# Editing a nanobody against limonene-1,2-epoxide hydrolase

Our target is limonene-1,2-epoxide hydrolase from an unclassified Novosphingobium: MSNAELVRTFLERWDHSDIAGAFALMSTDIVYKNTGYPDAVGHEAVRNTLARLIDGTTPMTSVIHAVAENTDGIVMTERTDTLHHPNGAISFPVMGAFDVSNGLISGWRDYFDASIFKAG

Our starting nanobody, numbered sequentially along its chain: EVQLVESGGGLVQAGGSLRLSCVASGITDDLINMAWYRQPPGNERDWVATIWFRLTFYADSVKGRFTVSRDNAKNTLYLQMNSLEPEDTATYYCWDGPAKIWGQGTLVTVSS

Modelled complex:
Amino acid sequence: MSNAELVRTFLERWDHSDIAGAFALMSTDIVYKNTGYPDAVGHEAVRNTLARLIDGTTPMTSVIHAVAENTDGIVMTERTDTLHHPNGAISFPVMGAFDVSNGLISGWRDYFDASIFKAG
Amino acid sequence: EVQLVESGGGLVQAGGSLRLSCVASGITDDLINMAWYRQPPGNERDWVATIWFRLTFYADSVKGRFTVSRDNAKNTLYLQMNSLEPEDTATYYCWDGPAKIWGQGTLVTVSS
């Protein structure tokens, strides 16, 4: 399985609300960089960061427009992510970069215009 | 510990206005996912309005009359209620989505 295929599988697990399955693809020392948030290191920190954005009533899905893997094995994605709320949804473009080590995602960096999340 | 305290309820004549406040204490991230619900006497709790990040959503019955807003500096969620009708009579509750916590409610009575 290529690193690009691993990352595609990772995003598809989020699409299907397979939270445990998504975490199973992350290394225990994963570094998650989400624009506007402090870096999260390890599963518990990632879970805590995502619980503020994503829970059982506010899932996230991704439409992948492009995926590329460079010669160092870094995977880059052009996506439109959607956060869902019982009352509506927010979609926004995301550029992602992923590091892979020992068949697991060890780095997850999402870049986007954070002003869509800021309060007025 | 997150706590929500609503205020601003009272008795108002039909056609009148009220502004409800919900002060959040404890750690609540920028009030990113909050809502107003209401419970009419003898009925279930109904959704009224949501503020989620920069977006607002309203129940059809209150669109154009009610406005949800927030002031992050004061850690306060607001519900501006205009053109009140007797059917708006209810206890109004503030809800914080991330913490999954309700306030204790504030009573609004709209007289005909």
């Amino acid at each position: 399985m290529s690193n690009a295929e691993l990352v595609r599988t990772f995003l598809e697990r989020w699409d299907h609300s397979d939270i445990a399955g998504a975490f199973a693809l992350m290394s225990t020392d994963i570094v998650y960089k989400n624009t506007g948030y402090p870096d999260a290191v390890g599963h518990e920190a990632v879970r805590n960061t995502l619980a503020r954005l994503i829970d059982g009533t506010t899932p996230m899905t991704s439409v992948i427009h492009a995926v590329a893997e460079n010669t160092d094995g870094i995977v880059m994605t052009e996506r439109t992510d959607t956060l869902h709320h019982p009352n509506g949804a927010i979609s926004f473009p995301v550029m992602g970069a992923f590091d892979v080590s020992n068949g697991l995602i060890s780095g997850w960096r999402d870049y986007f215009d954070a002003s869509i999340f800021k309060a007025g | 510990e997150v706590q929500l305290v609503e205020s601003g309820g009272g008795l108002v004549q039909a056609g009148g206005s009220l502004r409800l406040s919900c002060v959040a204490s404890g750690i609540t991230d920028d009030l990113i996912n909050m809502a107003w619900y209401r419970q009419p006497p003898g009925n279930e709790r109904d959704w009224v309005a949501t503020i989620w990040f920069r977006l607002t959503f309203y129940a059809d019955s209150v669109k154009g009359r009610f406005t949800v807003s927030r002031d992050n500096a004061k850690n306060t969620l607001y519900l501006q209620m205009n053109s009140l009708e007797p059917e708006d009579t209810a206890t109004y509750y503030c809800w914080d989505g991330p913490a999954k916590i309700w306030g204790q409610g504030t009573l609004v009575t709209v007289s005909s």

Every structure and every change in binding here is a computational prediction, not an experimental observation.

## CDR2 and the target's hydrophobic surface

Round 1 makes an edit in each binder loop: D29→E in CDR1, F53→L in CDR2 and P98→F in CDR3. The result scores far above the start and becomes the working design. The smaller leucine keeps target L83 and F117 but lets go of target L53 and I90. Next door, binder R54 gains packing on target I90 and a backbone-to-backbone hydrogen bond with I116, so perhaps the loop settles better. F98 now lies against target A51 and R52, while position 29 loses its salt bridge to that arginine. We cannot credit any one edit.

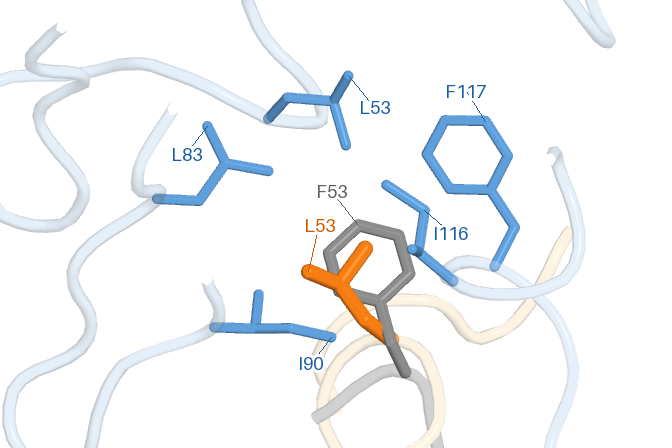
F53→L beside target L53, L83, I90 and F117, with the old side chain gray, the new one orange and target residues blue. Only one of the repeated predictions is pictured each time, with dashes for its possible hydrogen bonds; the description keeps to bonds found in a majority of the models.

Round 2 tries I32→F in CDR1, with L53→I and L55→E in CDR2. The calculation strongly disfavors it. Residue 32 moves from target L53 to A119, and residue 53 trades target L83 for I90. Binder R54 loses both its new contacts. E55 still meets target I90, but burying a charge against a hydrocarbon side chain is probably costly.

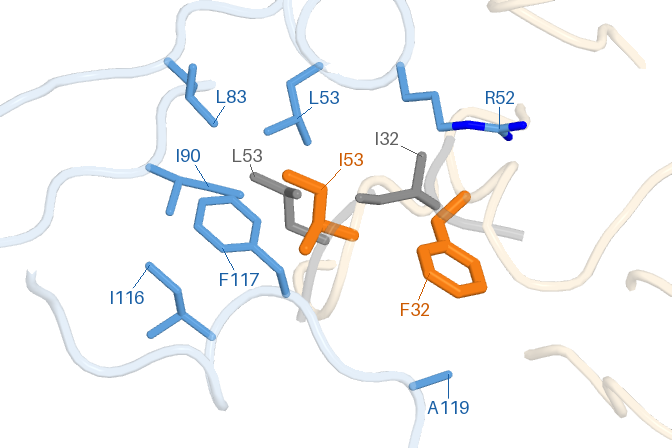
L53→I and I32→F, with target L53, L83, I90, F117 and A119.

In round 3 we have L31→K in CDR1, plus R54→L and F57→L in CDR2. This scores far below the working design. L54 still touches target I116, but the backbone bond and the packing on I90 are gone. L57 keeps target N87 and loses G88, and K31 loses a faint contact with target R52. Leucine may simply lack the reach of the arginine and the ring it replaces.

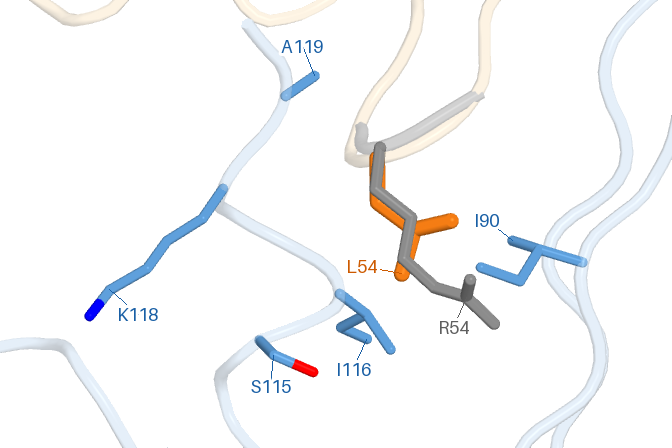
R54→L, with target I90, I116 and K118.

Round 4 combines N33→K in CDR1 with L53→G and F57→E, and is predicted to destabilize the complex greatly. The model cannot place this binder reliably, so we can reason only from what is removed: an asparagine bonded to target H85, a leucine against target L83 and F117, and a ring over target N87 and G88.

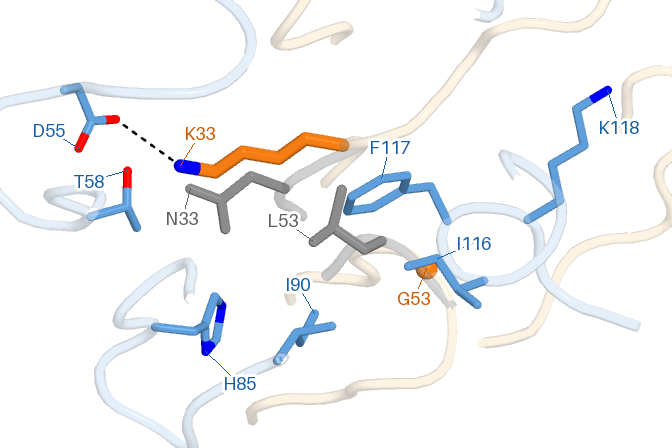
L53→G and N33→K, with target T58, H85, I90 and F117.

Round 5 takes I32→F, W52→F and L53→M, and scores below the working design. Consider what W52 does in CDR2: its broad indole spans target L83, H84, H85, A89 and I90. The smaller phenyl ring picks up target T58 but gives up H84 and A89. M53 exchanges target L83 for I90, and F32 leaves target L53 for F117. Thinner coverage of the target's strands is a plausible cost.

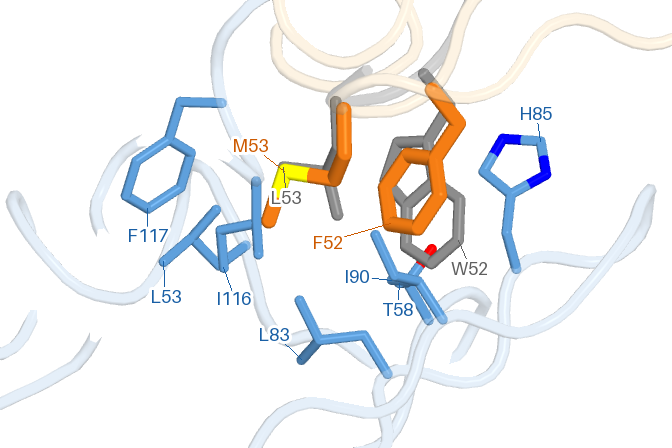
W52→F and L53→M among target T58, L83, H85, I90 and F117.

For round 6, the edits are E29→D, W52→N and R54→I. Together they are strongly disfavored by the calculation. No trustworthy pose emerges, but a small polar asparagine seems a poor substitute for the indole, and a branched isoleucine might disturb the backbone bond to target I116.

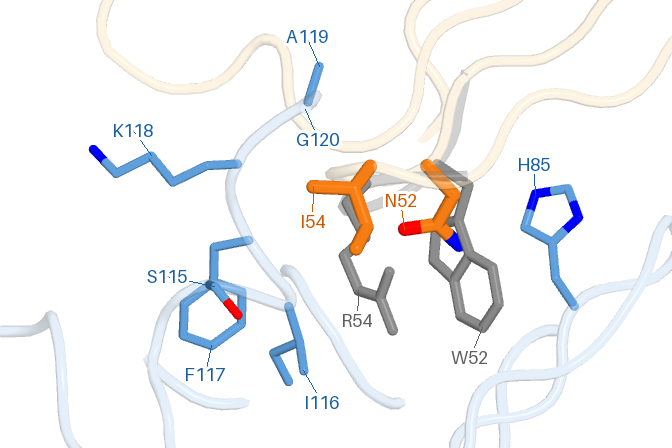
R54→I and W52→N, laid onto the working design's pose, with target H85, I116 and K118.

Round 7 changes neighbors in CDR2: L53→W, R54→N and L55→D. It scores far below the working design. The tryptophan reaches target R52, L53, I90 and F117 but leaves L83. N54 bonds to the backbone of target S115 and K118 instead of I116, and binder E29 gains a salt bridge with target R52. So new contacts alone are not enough. The altered backbone pairing, or the charge of D55 against target I90, may outweigh them.

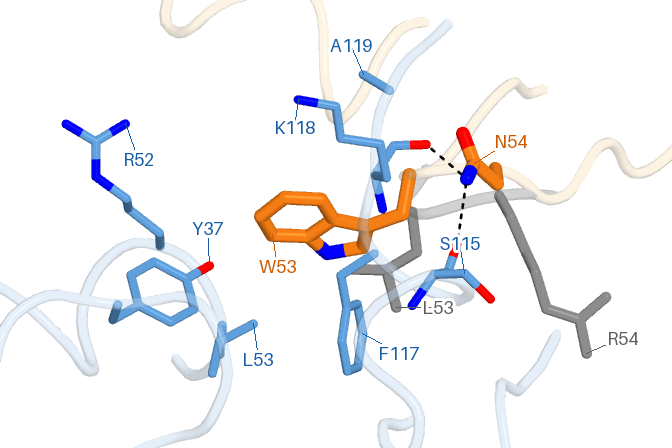
L53→W and R54→N, with target R52, L53, S115, F117 and K118.

## CDR1 and CDR3 around target R52

Round 8 brings D30→G in CDR1, F57→M and F98→N. The calculation disfavors this heavily. D30 has a salt bridge with target R52 and a hydrogen bond to Y37, and glycine supplies neither. N98 replaces packing on target A51 and R52 with a bond to the R52 backbone, while M57 loses target G88. Removing a well-paired charge is a likely part of the penalty.

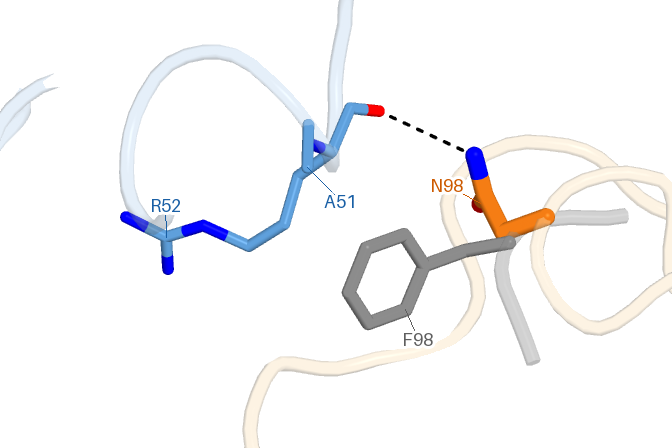
F98→N beside target A51 and R52.

With L31→I, F98→R and K100→T, round 9 is predicted to destabilize the complex substantially. In CDR3, the short, neutral threonine loses the lysine's salt bridge to target D55. R98 only grazes target R52, where like charges may repel, and I31 makes no lasting contact. Both CDR3 edits appear to worsen the charge match.

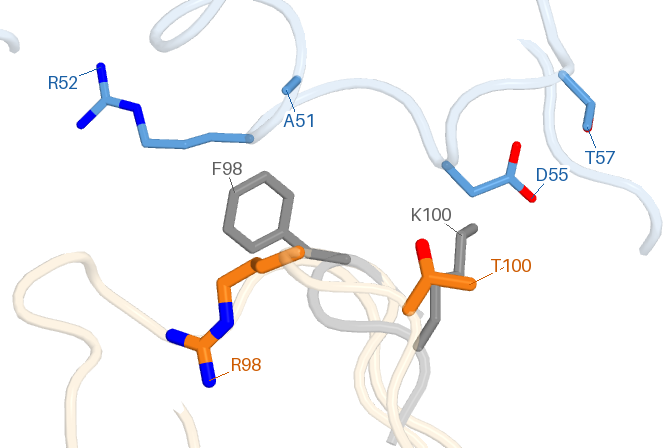
F98→R and K100→T, with target A51, R52, D55 and T57.

## Target H85, the N87 loop and the flanking strands

Round 10 introduces D30→Y, L53→Y and F57→Q, and scores far below the working design. Y30 abandons target Y37 and R52 for F117. Y53 spreads across the hydrophobic surface and bonds to the backbone of target L53, and Q57 bonds to that of target N87. But look elsewhere: binder N33 loses its bond to target H85, and binder W47 and T50 lose their hold on N87. Accommodating the tyrosines may pull the binder off these polar anchors.

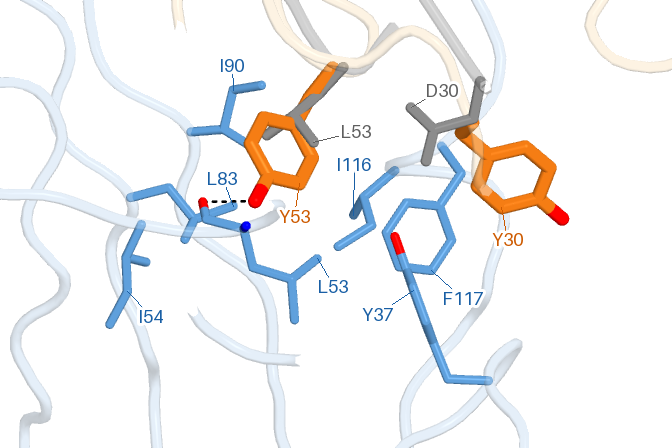
L53→Y and D30→Y, with target Y37, L53, L83, I90 and F117.

Round 11 tests T28→Y and N33→H in CDR1, along with L55→I. It is disfavored by the calculation. Residue 28 only brushes target R52 either way. H33 keeps the hydrogen bond to target H85 and adds packing, yet binder T50 loses its bond to target N87, and I55 scarcely reaches target I90. Those losses may cancel whatever the histidine adds.

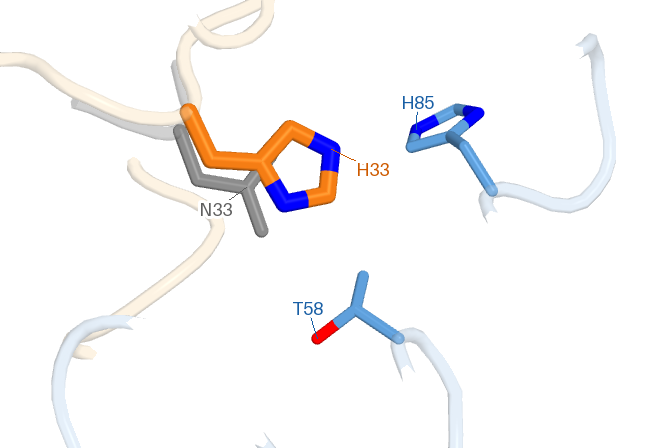
N33→H beside target T58 and H85.

In round 12, W52→F, L53→F and F57→H are predicted to destabilize the complex greatly. All the new side chains are aromatic, but the pose is too uncertain to tell us where they go. The earlier packing along target L83 to I90 may depend on particular ring sizes and shapes.

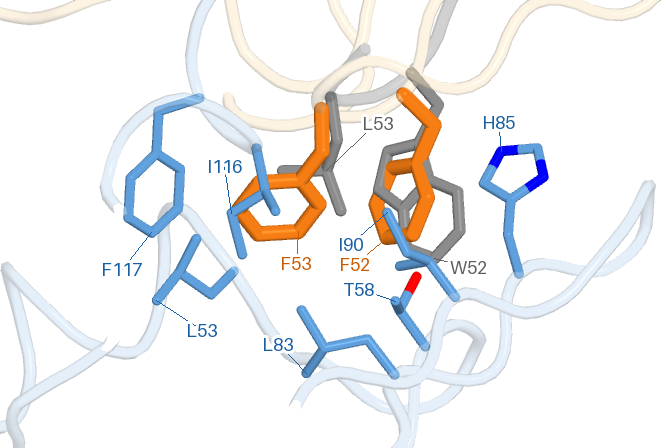
W52→F and L53→F, with target L83, H85, I90 and F117.

Round 13 makes E29→F, N33→Q and R54→N. The variant scores far below the working design. F29 finds no steady partner. The longer Q33 still bonds to target H85, but binder W47 and T50 lose their contacts with target N87. N54 merely skims target I90 and I116, without the backbone bond. As in round 11, a larger residue at 33 accompanies a loss at N87, which suggests that spacing matters.

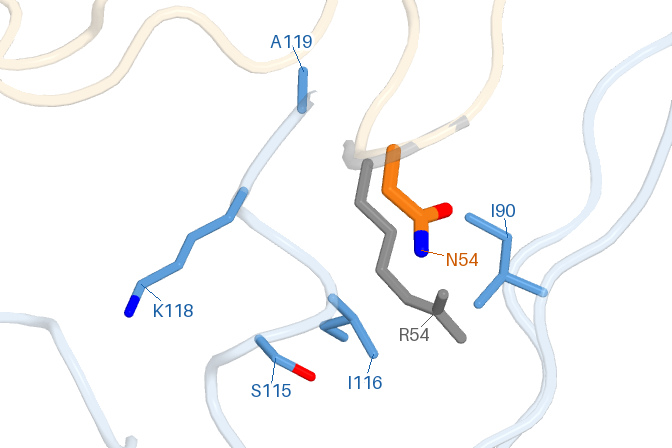
R54→N, with target I90, I116, K118 and A119.

Round 14 pairs W52→F and L53→F with F98→A, and the calculation strongly disfavors the set. F52 loses target H84 and A89, and A98 keeps target R52 but not A51. F53 adds target L53, I90 and I116 to its contacts. Apparently, broader packing at 53 does not make up for what is given up.

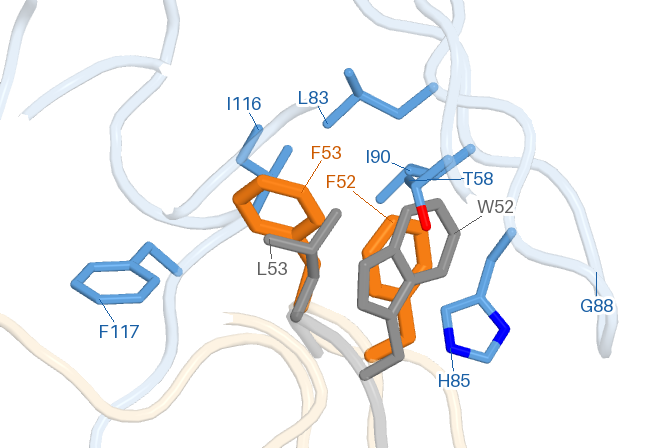
W52→F and L53→F among target L83, H85, I90, I116 and F117.

Round 15 pairs E29→D and F57→Y with F98→A. It scores above the working design and takes its place, with all three edits carried forward. D29 packs against target R52, which the glutamate hardly reached. Y57 keeps a flat ring over target N87 and G88, adding a hydroxyl that may suit this polar loop. A98 again retains only target R52. These modest contact changes do not clearly explain the gain, but a ring at 98 is evidently dispensable here, which points toward the CDR2 edits as the trouble in round 14.

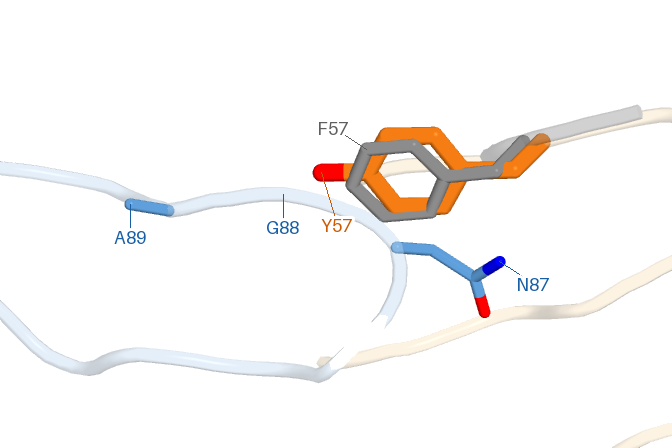
F57→Y beside target N87, G88 and A89.

## The binder's CDR2 core

Round 16 applies I32→M, W52→S and L53→M to this new working design. A large destabilization of the complex is predicted, with no dependable pose. Serine cannot cover the surface that tryptophan does, and flexible methionines may fit less snugly than I32 against target L53, or the binder's leucine against target L83 and F117.

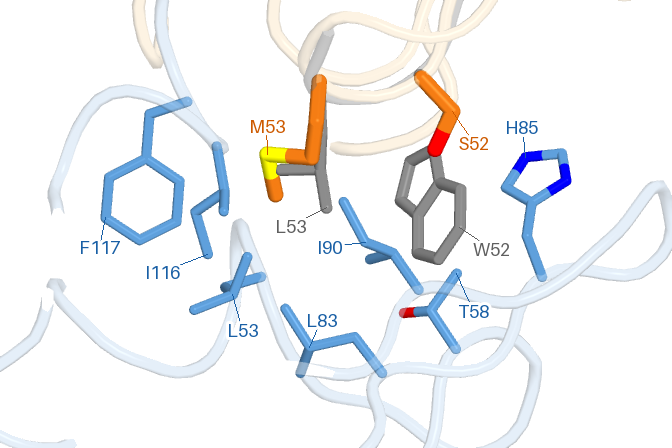
W52→S and L53→M, laid onto the working design's pose, with target L83, H85, I90 and F117.

Round 17 uses I27→L in CDR1, with T50→A and I51→M in CDR2. It scores far below the working design. Residues 27 and 51 have no steady target contact before or after, though they could affect loop shape. Alanine lacks the hydroxyl of T50, and the hydrogen bond to target N87 disappears. Binder W52 also shifts off target A89 and I90 toward T58, so these residues may help position the indole.

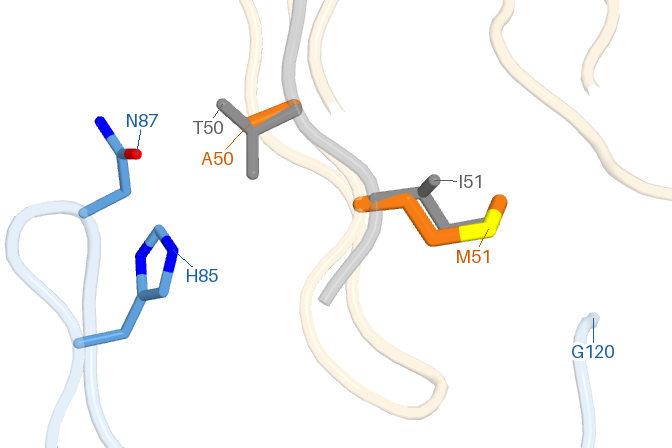
T50→A and I51→M, with target H85, N87 and G120.

In round 18 we see W52→F, L53→M and Y57→N, a combination heavily disfavored by the calculation. Once more, F52 misses target H84 and A89. N57 swaps ring packing for a bond to the backbone of target N87, and binder K100 loses a hydrogen bond to target T57. Wider packing by M53 and a salt bridge from D29 to target R52 seem unable to compensate.

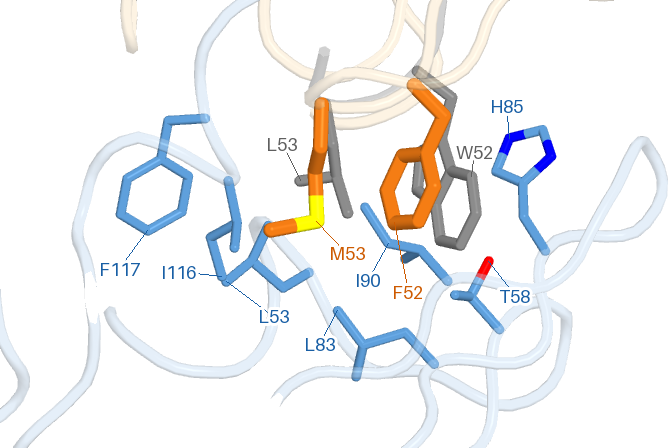
W52→F and L53→M, with target T58, L83, H85, I90 and I116.

Round 19 makes N33→Y, T50→Q and Y57→F, and scores far below the working design. The binder's placement is uncertain. Since phenylalanine at 57 fits earlier designs, suspicion falls on the larger residues at 33 and 50, which may crowd the places where short side chains bond to target H85 and N87.

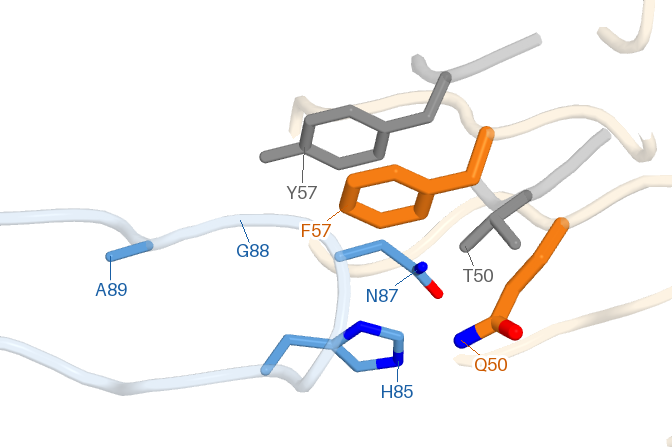
Y57→F and T50→Q, with target H85, N87 and G88.

## The interface as a whole

The best design is the one from round 15, which scores far above the start. It carries F53→L, F57→Y and P98→A, with position 29 back at aspartate, and its interface is predicted with confidence.

Its sequence is: EVQLVESGGGLVQAGGSLRLSCVASGITDDLINMAWYRQPPGNERDWVATIWLRLTYYADSVKGRFTVSRDNAKNTLYLQMNSLEPEDTATYYCWDGAAKIWGQGTLVTVSS

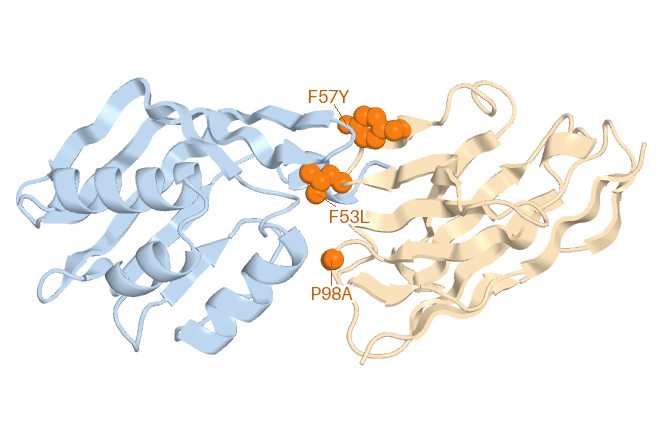
The final complex, with the target pale blue, the binder pale orange and side chains that differ from the start as orange spheres.

So what does this target want? Because the edits come in groups, preferences at single positions remain inferences. The predictions favor an interface carried by CDR2: tryptophan at 52 across the target's strands, a compact leucine at 53 against target L83 and F117, and arginine at 54, with its backbone paired to target I116. They favor leucine at 55 on target I90, and tyrosine or phenylalanine at 57 over target N87 and G88.

Around that core, they favor short polar side chains, binder N33 and T50, bonding to target H85 and N87, and isoleucine at 32 against target L53. Charges are best kept complementary, with binder D30 facing target R52 and binder K100 facing target D55. Alanine can suffice at 98.

They disfavor combinations that shrink residue 52, replace R54, enlarge residue 33, strip the ring from 57, put an acid against target I90 or break those salt bridges. Above all, extra contacts bring no predicted benefit here when they come at the expense of these anchors.